# Minibinder variants against a nucleotidyltransferase domain-containing protein

The target was a nucleotidyltransferase domain-containing protein.

Target sequence: MTLDEAKIKEISDIIVKKTRPKKIYLFGSHAKGTAKPESDLDLLIIADMPGPKNKRSLAVRRLFPNRDFSLDVFVYHEDEYNEEVGIANTLATTVAREGKLIYAG

Starting binder sequence: QNLEDFYLEDPELDKALEQLYNKLVKIVGSKIRAKNLLDVVVNILYEDRSPEKIREKYPGLSEEQQKKVIKVVKKNEKELKKLIKKYMKKQ

Folding the sequences together gives this model.
Amino acid sequence: MTLDEAKIKEISDIIVKKTRPKKIYLFGSHAKGTAKPESDLDLLIIADMPGPKNKRSLAVRRLFPNRDFSLDVFVYHEDEYNEEVGIANTLATTVAREGKLIYAG
Amino acid sequence: QNLEDFYLEDPELDKALEQLYNKLVKIVGSKIRAKNLLDVVVNILYEDRSPEKIREKYPGLSEEQQKKVIKVVKKNEKELKKLIKKYMKKQ
């Protein structure tokens, strides 16, 4: 099932409540308008979550234990994002070019 | 508060991820890019997808780098999936 804007907003609202992020970017096929029913929901979250990046991502996934969509989520501290966005061919640079800001705190 | 409840220590997973990270640094030549790539790999493995998905999810690697990264991830795939799933079941 292709996620619509209302469902993406619902998912974003849950993340906002639990992580108190500075920003959430939507990227990938949903941001480009090319999403198919099997497409990942691709989110980059800027938030002050504890631990290494990969564990922050897993923590966000725990918010959706019975999800019926594919979730591809990345959680950056703001300084990590700012450092990476200046480096070509990184995820942050891709999001800066193609992503859509869907939440700003 | 709620975020701290989600972060758990797991020395076995931490060690496996650090070992993979160090291998990725050598392949991509950048600590920043390797940390990003490790995060992509964890996502792919938790979603039970093929390491070949790295080609789509992490652009900007040369063909030679992609082959090396995918090979290393495939060698560690079974153990990492097991460790990640175990970690995610903790409360």

All structures and effects on binding described here were predicted by computation, not measured in a laboratory.

1. With binder Leu8 changed to Asp, the predicted hold on the target was about the same. Both residues hydrogen-bonded to target Lys55 through the backbone, which probably explains why the side chain mattered little at this loop position. The starting design remained the parent sequence, on which the next variant was built.

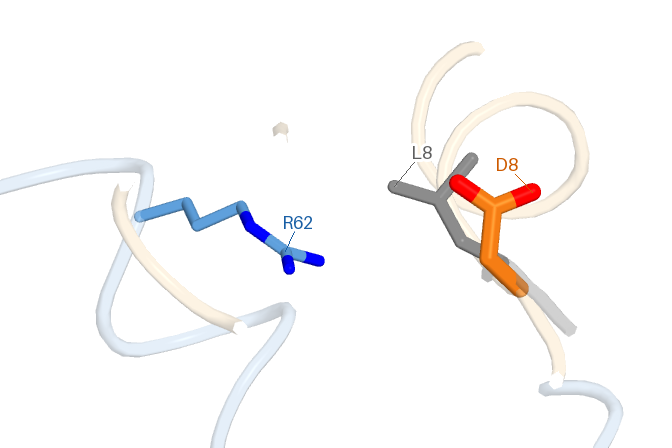
Binder Leu8 to Asp, with the old side chain in gray, the new one in orange and target Arg62 in blue. Each close-up shows one of several predicted models, with close polar atoms joined by dashes; the description keeps to bonds found in a majority of the models.

2. Were Val42 to Ala and Asn43 to Val adopted in binder helix 2, the target would be expected to be held more weakly. Val42 had rested against target Asn54 and Leu58, whereas Ala only grazed Asn54. Val43 lay against target Asp72 and Phe74 but lacked the amide that had hydrogen-bonded to target Arg61 and the Val73 backbone. Either loss could have been responsible, and neither replacement was kept.

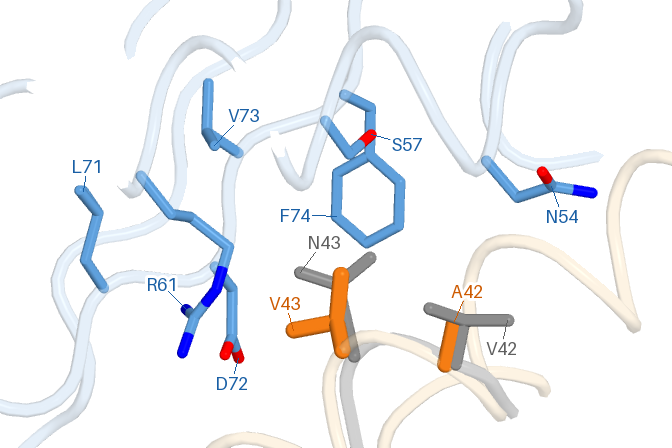
Binder Val42 to Ala and Asn43 to Val, with target residues including Asn54, Arg61, Val73 and Phe74.

3. With Arg33 to Lys in binder helix 2, predicted binding went up. Arg had brushed target Asn89, and Lys made equally faint contact with target Ile87 and Ala88. The benefit may have been indirect, since binder Asn36 gained a hydrogen bond to the target Leu91 backbone and binder Asp39 a salt bridge to target Lys53. This variant became the parent sequence.

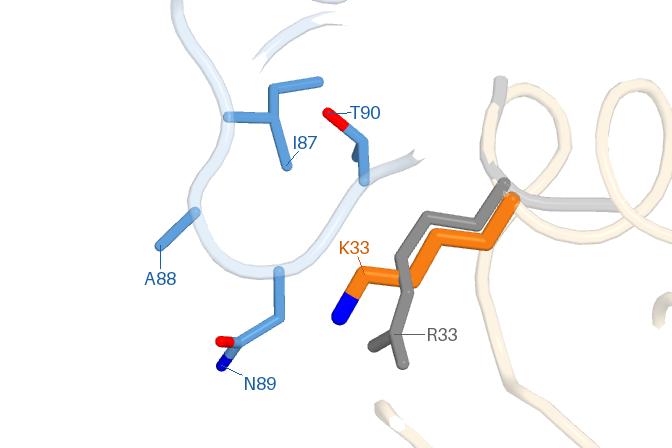
Binder Arg33 to Lys, with target Ile87, Ala88, Asn89 and Thr90.

4. The sequence containing Phe6 to Tyr and Arg49 to Tyr, both in binder loops, was predicted to bind far more loosely. Phe6 had contacted target Met49, Pro50 and Ala59, and Arg49 had formed a salt bridge with target Asp40. The variant could not be placed reliably on the target, leaving its contacts unknown, and it was dropped.

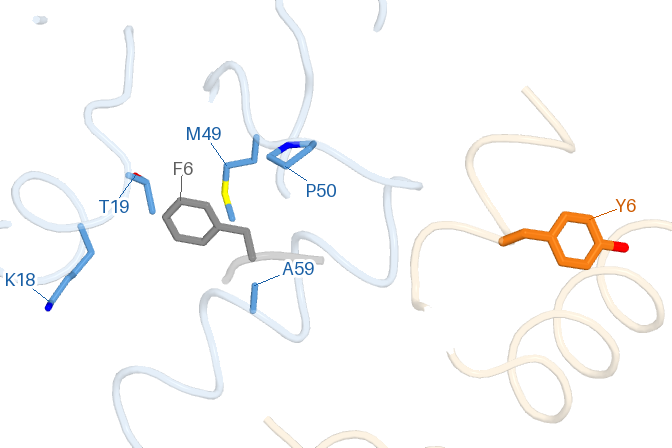
Binder Phe6 to Tyr, overlaid on the parent's pose, with target Lys18, Thr19, Met49, Pro50 and Ala59.

5. On its own, binder Arg49 to Tyr looked like a large step backward in predicted binding. Again no dependable binding arrangement emerged. This replacement was therefore enough to cause a loss like the previous one, plausibly because it removed the positive charge facing target Asp40. Arg49 stayed.

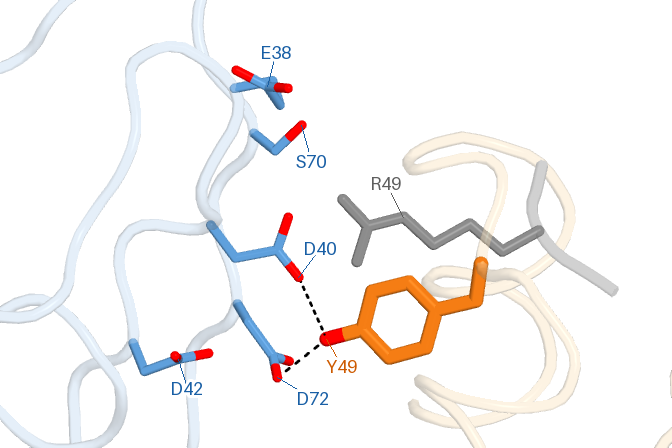
Binder Arg49 to Tyr, with target Glu38, Asp40, Asp42, Ser70 and Asp72.

6. With binder Lys33 changed to His, the modelled hold on the target tightened. Where Lys had hardly reached the target loop, His hydrogen-bonded to its Ala88 backbone and sat against its Asn89 and Thr90. A compact polar ring seemed to suit this loop better than a long, flexible cation. Binder Tyr58 also gained contact with target Thr90, although the salt bridge to target Lys53 disappeared. His33 entered the parent sequence.

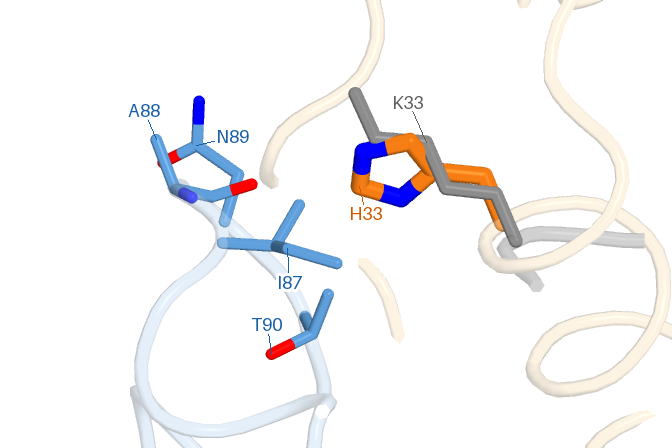
Binder Lys33 to His, with target Ile87, Ala88, Asn89 and Thr90.

7. Were binder Phe6 to Tyr adopted alone, the target would be held about equally tightly, by prediction. Phe had leaned on target Ala59 and made a backbone hydrogen bond to target Arg62, while Tyr only skimmed them. That this cost so little further implicated position 49 in variant 4. Phe6 was retained.

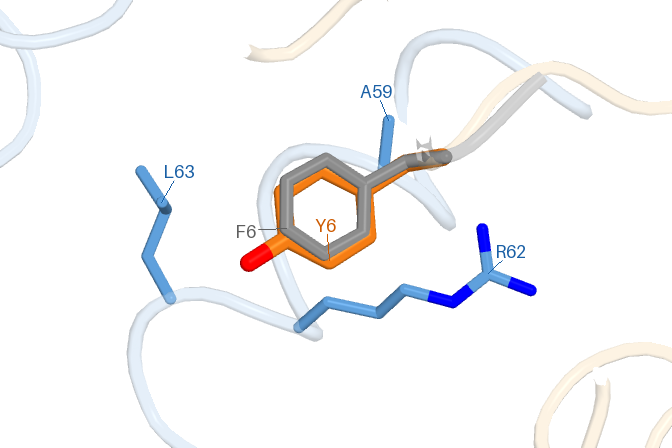
Binder Phe6 to Tyr, with target Ala59, Arg62 and Leu63.

8. With binder Phe6 to Leu and Glu79 to Lys, computed binding essentially stayed put. Leu kept the hydrophobic contact with target Ala59 but lost the backbone hydrogen bond to target Arg62. Position 79, in helix 4, had no lasting contact with the target in either form. The parent sequence was unchanged.

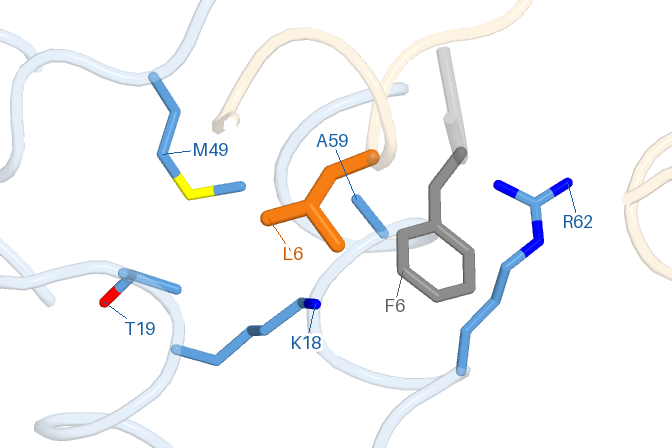
Binder Phe6 to Leu, with target Lys18, Thr19, Met49, Ala59 and Arg62.

9. The binder containing Asn36 to Asp and Arg49 to Lys was predicted to bind much more loosely. Asn36, in helix 2, had hydrogen-bonded to target Glu84 and the Leu91 backbone, while Arg49 had paired with target Asp40 and Asp72. The variant yielded no trustworthy complex and was discarded. Asp may have repelled Glu84, or Lys may have been a poor substitute for arginine's broad charged group, but the effects were not separated.

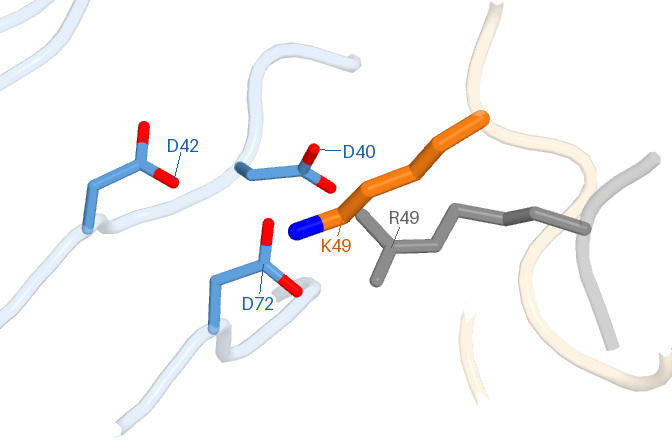
Binder Arg49 to Lys, overlaid on the parent's pose, with target Asp40, Asp42 and Asp72.

10. The binder with Leu3 to Ile and Val42 to Ile looked like an improvement in predicted binding. Loop residue 3 kept contact with target Met49 but left target Thr19. Ile42 met target Asn54 and Leu58 as Val had, perhaps filling the space more fully, and binder Asp39 regained its salt bridge to target Lys53. Neither replacement could be credited alone, and both joined the parent sequence.

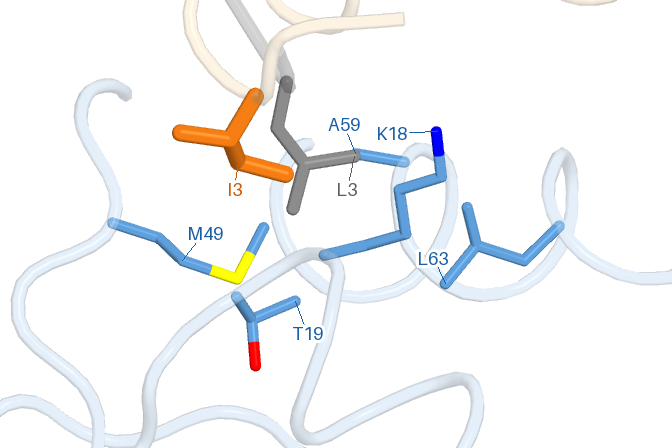
Binder Leu3 to Ile, with target Lys18, Thr19, Met49, Ala59 and Leu63.

11. With Gln65 to Glu in binder helix 4, the predicted hold was essentially unchanged. Neither residue consistently engaged the target, so the added charge presumably had little to act on. The replacement was not kept.

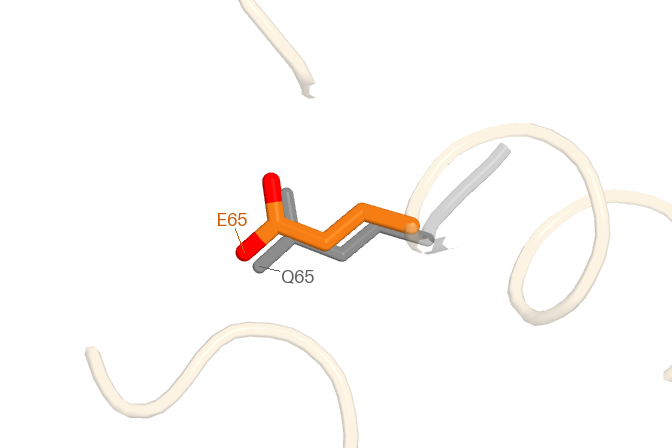
Binder Gln65 to Glu, with no target residue near enough to be drawn.

12. Were binder Leu8 to Ile adopted, the expected grip on the target would be about as tight as before. The backbone hydrogen bond to target Lys55 persisted, as it had with Asp, again suggesting tolerance of different side chains. Leu8 stayed.

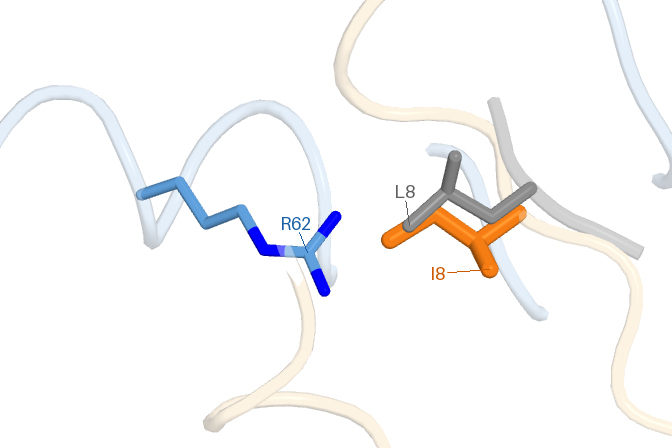
Binder Leu8 to Ile, with target Arg62.

13. When binder Arg49 to Tyr was made in the newer parent sequence, predicted binding went down sharply. This time Tyr was modelled hydrogen-bonding to target Asp40 and Ser70, the partners Arg had used, but a neutral hydroxyl apparently could not replace the salt bridge to Asp40. Binder Phe6 also lost contact with target Ala59, and binder Tyr7 with target Gly51 and Pro52. Arg49 was retained.

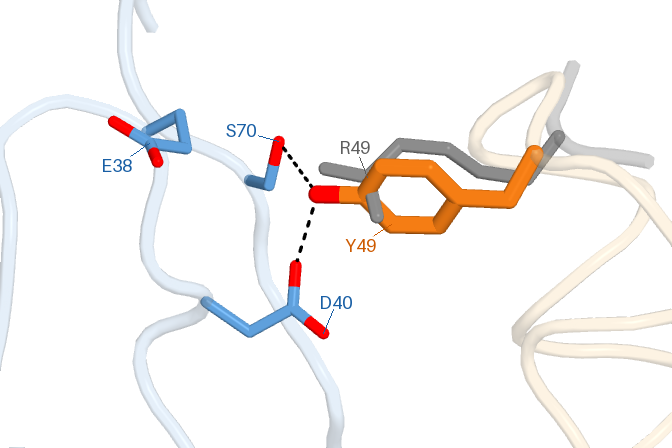
Binder Arg49 to Tyr, with target Glu38, Asp40 and Ser70.

14. The sequence containing Tyr87 to Trp in binder helix 4 bound more loosely in the prediction. Trp still lay against target Lys55 and Leu58, but the backbone hydrogen bond to target Arg62 was gone, and binder Phe6 and Tyr7 lost the same contacts as in variant 13. The larger ring may have disturbed this region more than a new salt bridge from binder Glu9 to target Lys55 could offset. Tyr87 stayed.

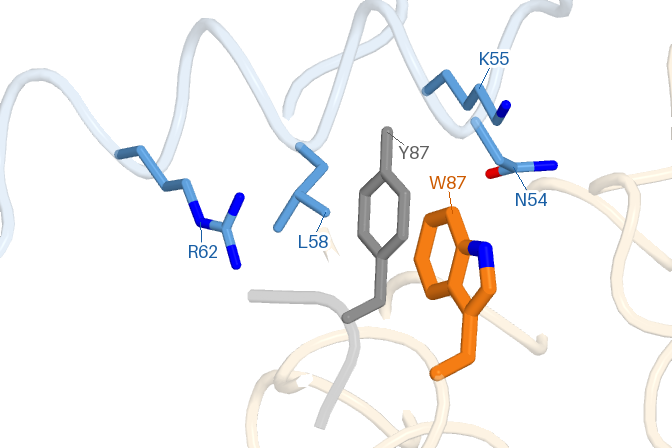
Binder Tyr87 to Trp, with target Asn54, Lys55, Leu58 and Arg62.

15. Val40 to Tyr in binder helix 2 looked like a step backward for modelled affinity. Both residues contacted target Phe74 and Leu91, while binder Glu47 no longer packed against target Arg61. That loss had been tolerated in variant 11, so the contacts did not clearly explain the result. The hydrophobic patch may favor a small nonpolar side chain, and Val40 was kept.

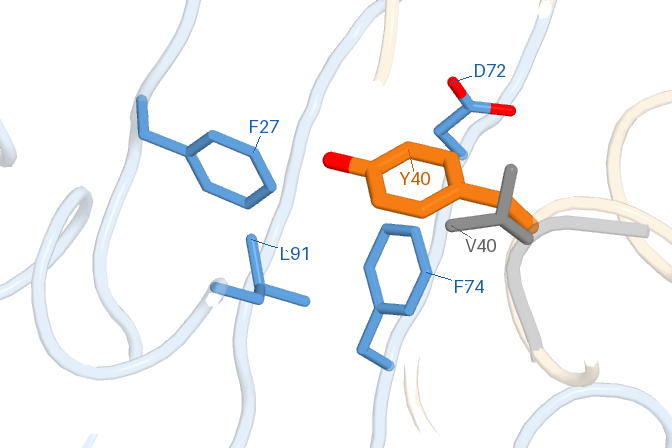
Binder Val40 to Tyr, with target Phe27, Asp72, Phe74 and Leu91.

16. With Lys53 to Glu in binder helix 3, the predicted hold loosened greatly. Lys had made only slight contact with target Asp40, but Glu put a negative charge beside that carboxylate, making repulsion a likely cause. Binder Phe6 and Tyr7 again lost contacts. The variant was dropped.

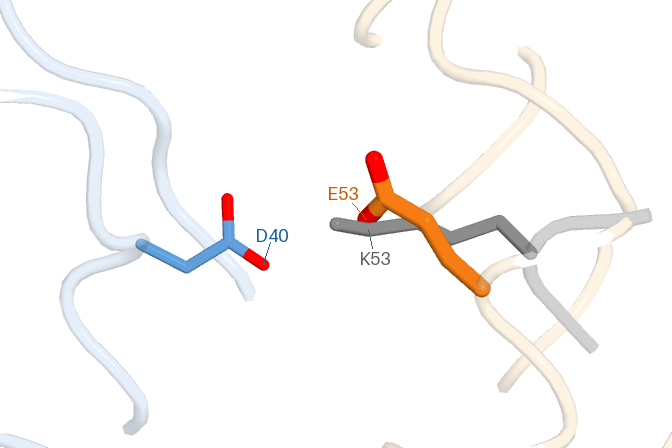
Binder Lys53 to Glu, with target Asp40.

17. Were Ile32 to Tyr adopted in binder helix 2, the target would be held with about the same predicted strength. Tyr preserved the contacts with target Glu84 and Ile87 and added a hydrogen bond to target Glu83. Losses elsewhere may have cancelled this gain, as binder Asn43 lost contact with target Phe74, and binder Asn36 traded its hydrogen bond to the target Leu91 backbone for one to target Tyr76. Ile32 was retained.

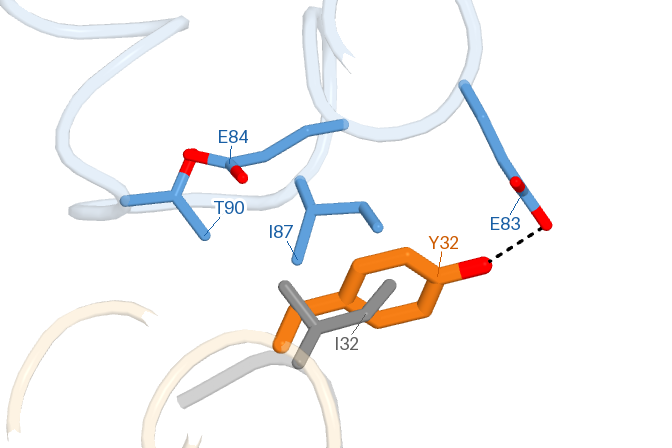
Binder Ile32 to Tyr, with target Glu83, Glu84, Ile87 and Thr90.

The best design overall was variant 10, which differed from the start by Leu3 to Ile, Arg33 to His and Val42 to Ile. It was predicted to bind far better than the starting binder, with a confidently modelled interface.

Final binder sequence: QNIEDFYLEDPELDKALEQLYNKLVKIVGSKIHAKNLLDVVINILYEDRSPEKIREKYPGLSEEQQKKVIKVVKKNEKELKKLIKKYMKKQ

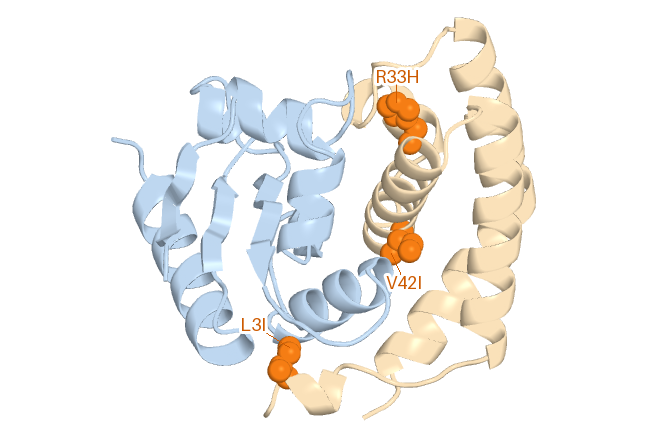
The final complex, with the target in pale blue, the binder in pale orange and side chains that differ from the start as orange spheres.

Overall, the predictions favored an interface built around binder helix 2. It did best with His33 against the target Asn89 and Thr90 loop, a small hydrophobic Val40 on target Phe74 and Leu91, and Ile42 (tested only together with Ile3) on target Asn54 and Leu58. The amides of binder Asn36 and Asn43 supplied hydrogen bonds, while the acidic Asp39 and Glu47 paired with target Lys53, Arg61 and Arg67. Binder Phe6, Tyr7, Tyr87 and Met88 covered the target helix from Lys55 to Leu63, and binder Arg49 and Lys57 brought positive charge to the target's acidic Asp40, Asp42 and Asp72. Binder positions 6, 8, 32, 65 and 79 tolerated the replacements tried. The predictions weighed most heavily against Tyr in place of Arg49 and an acid at binder position 53, both beside target Asp40. They also disfavored bulkier residues at binder positions 40 and 87, and shrinking position 42 while removing the amide at 43.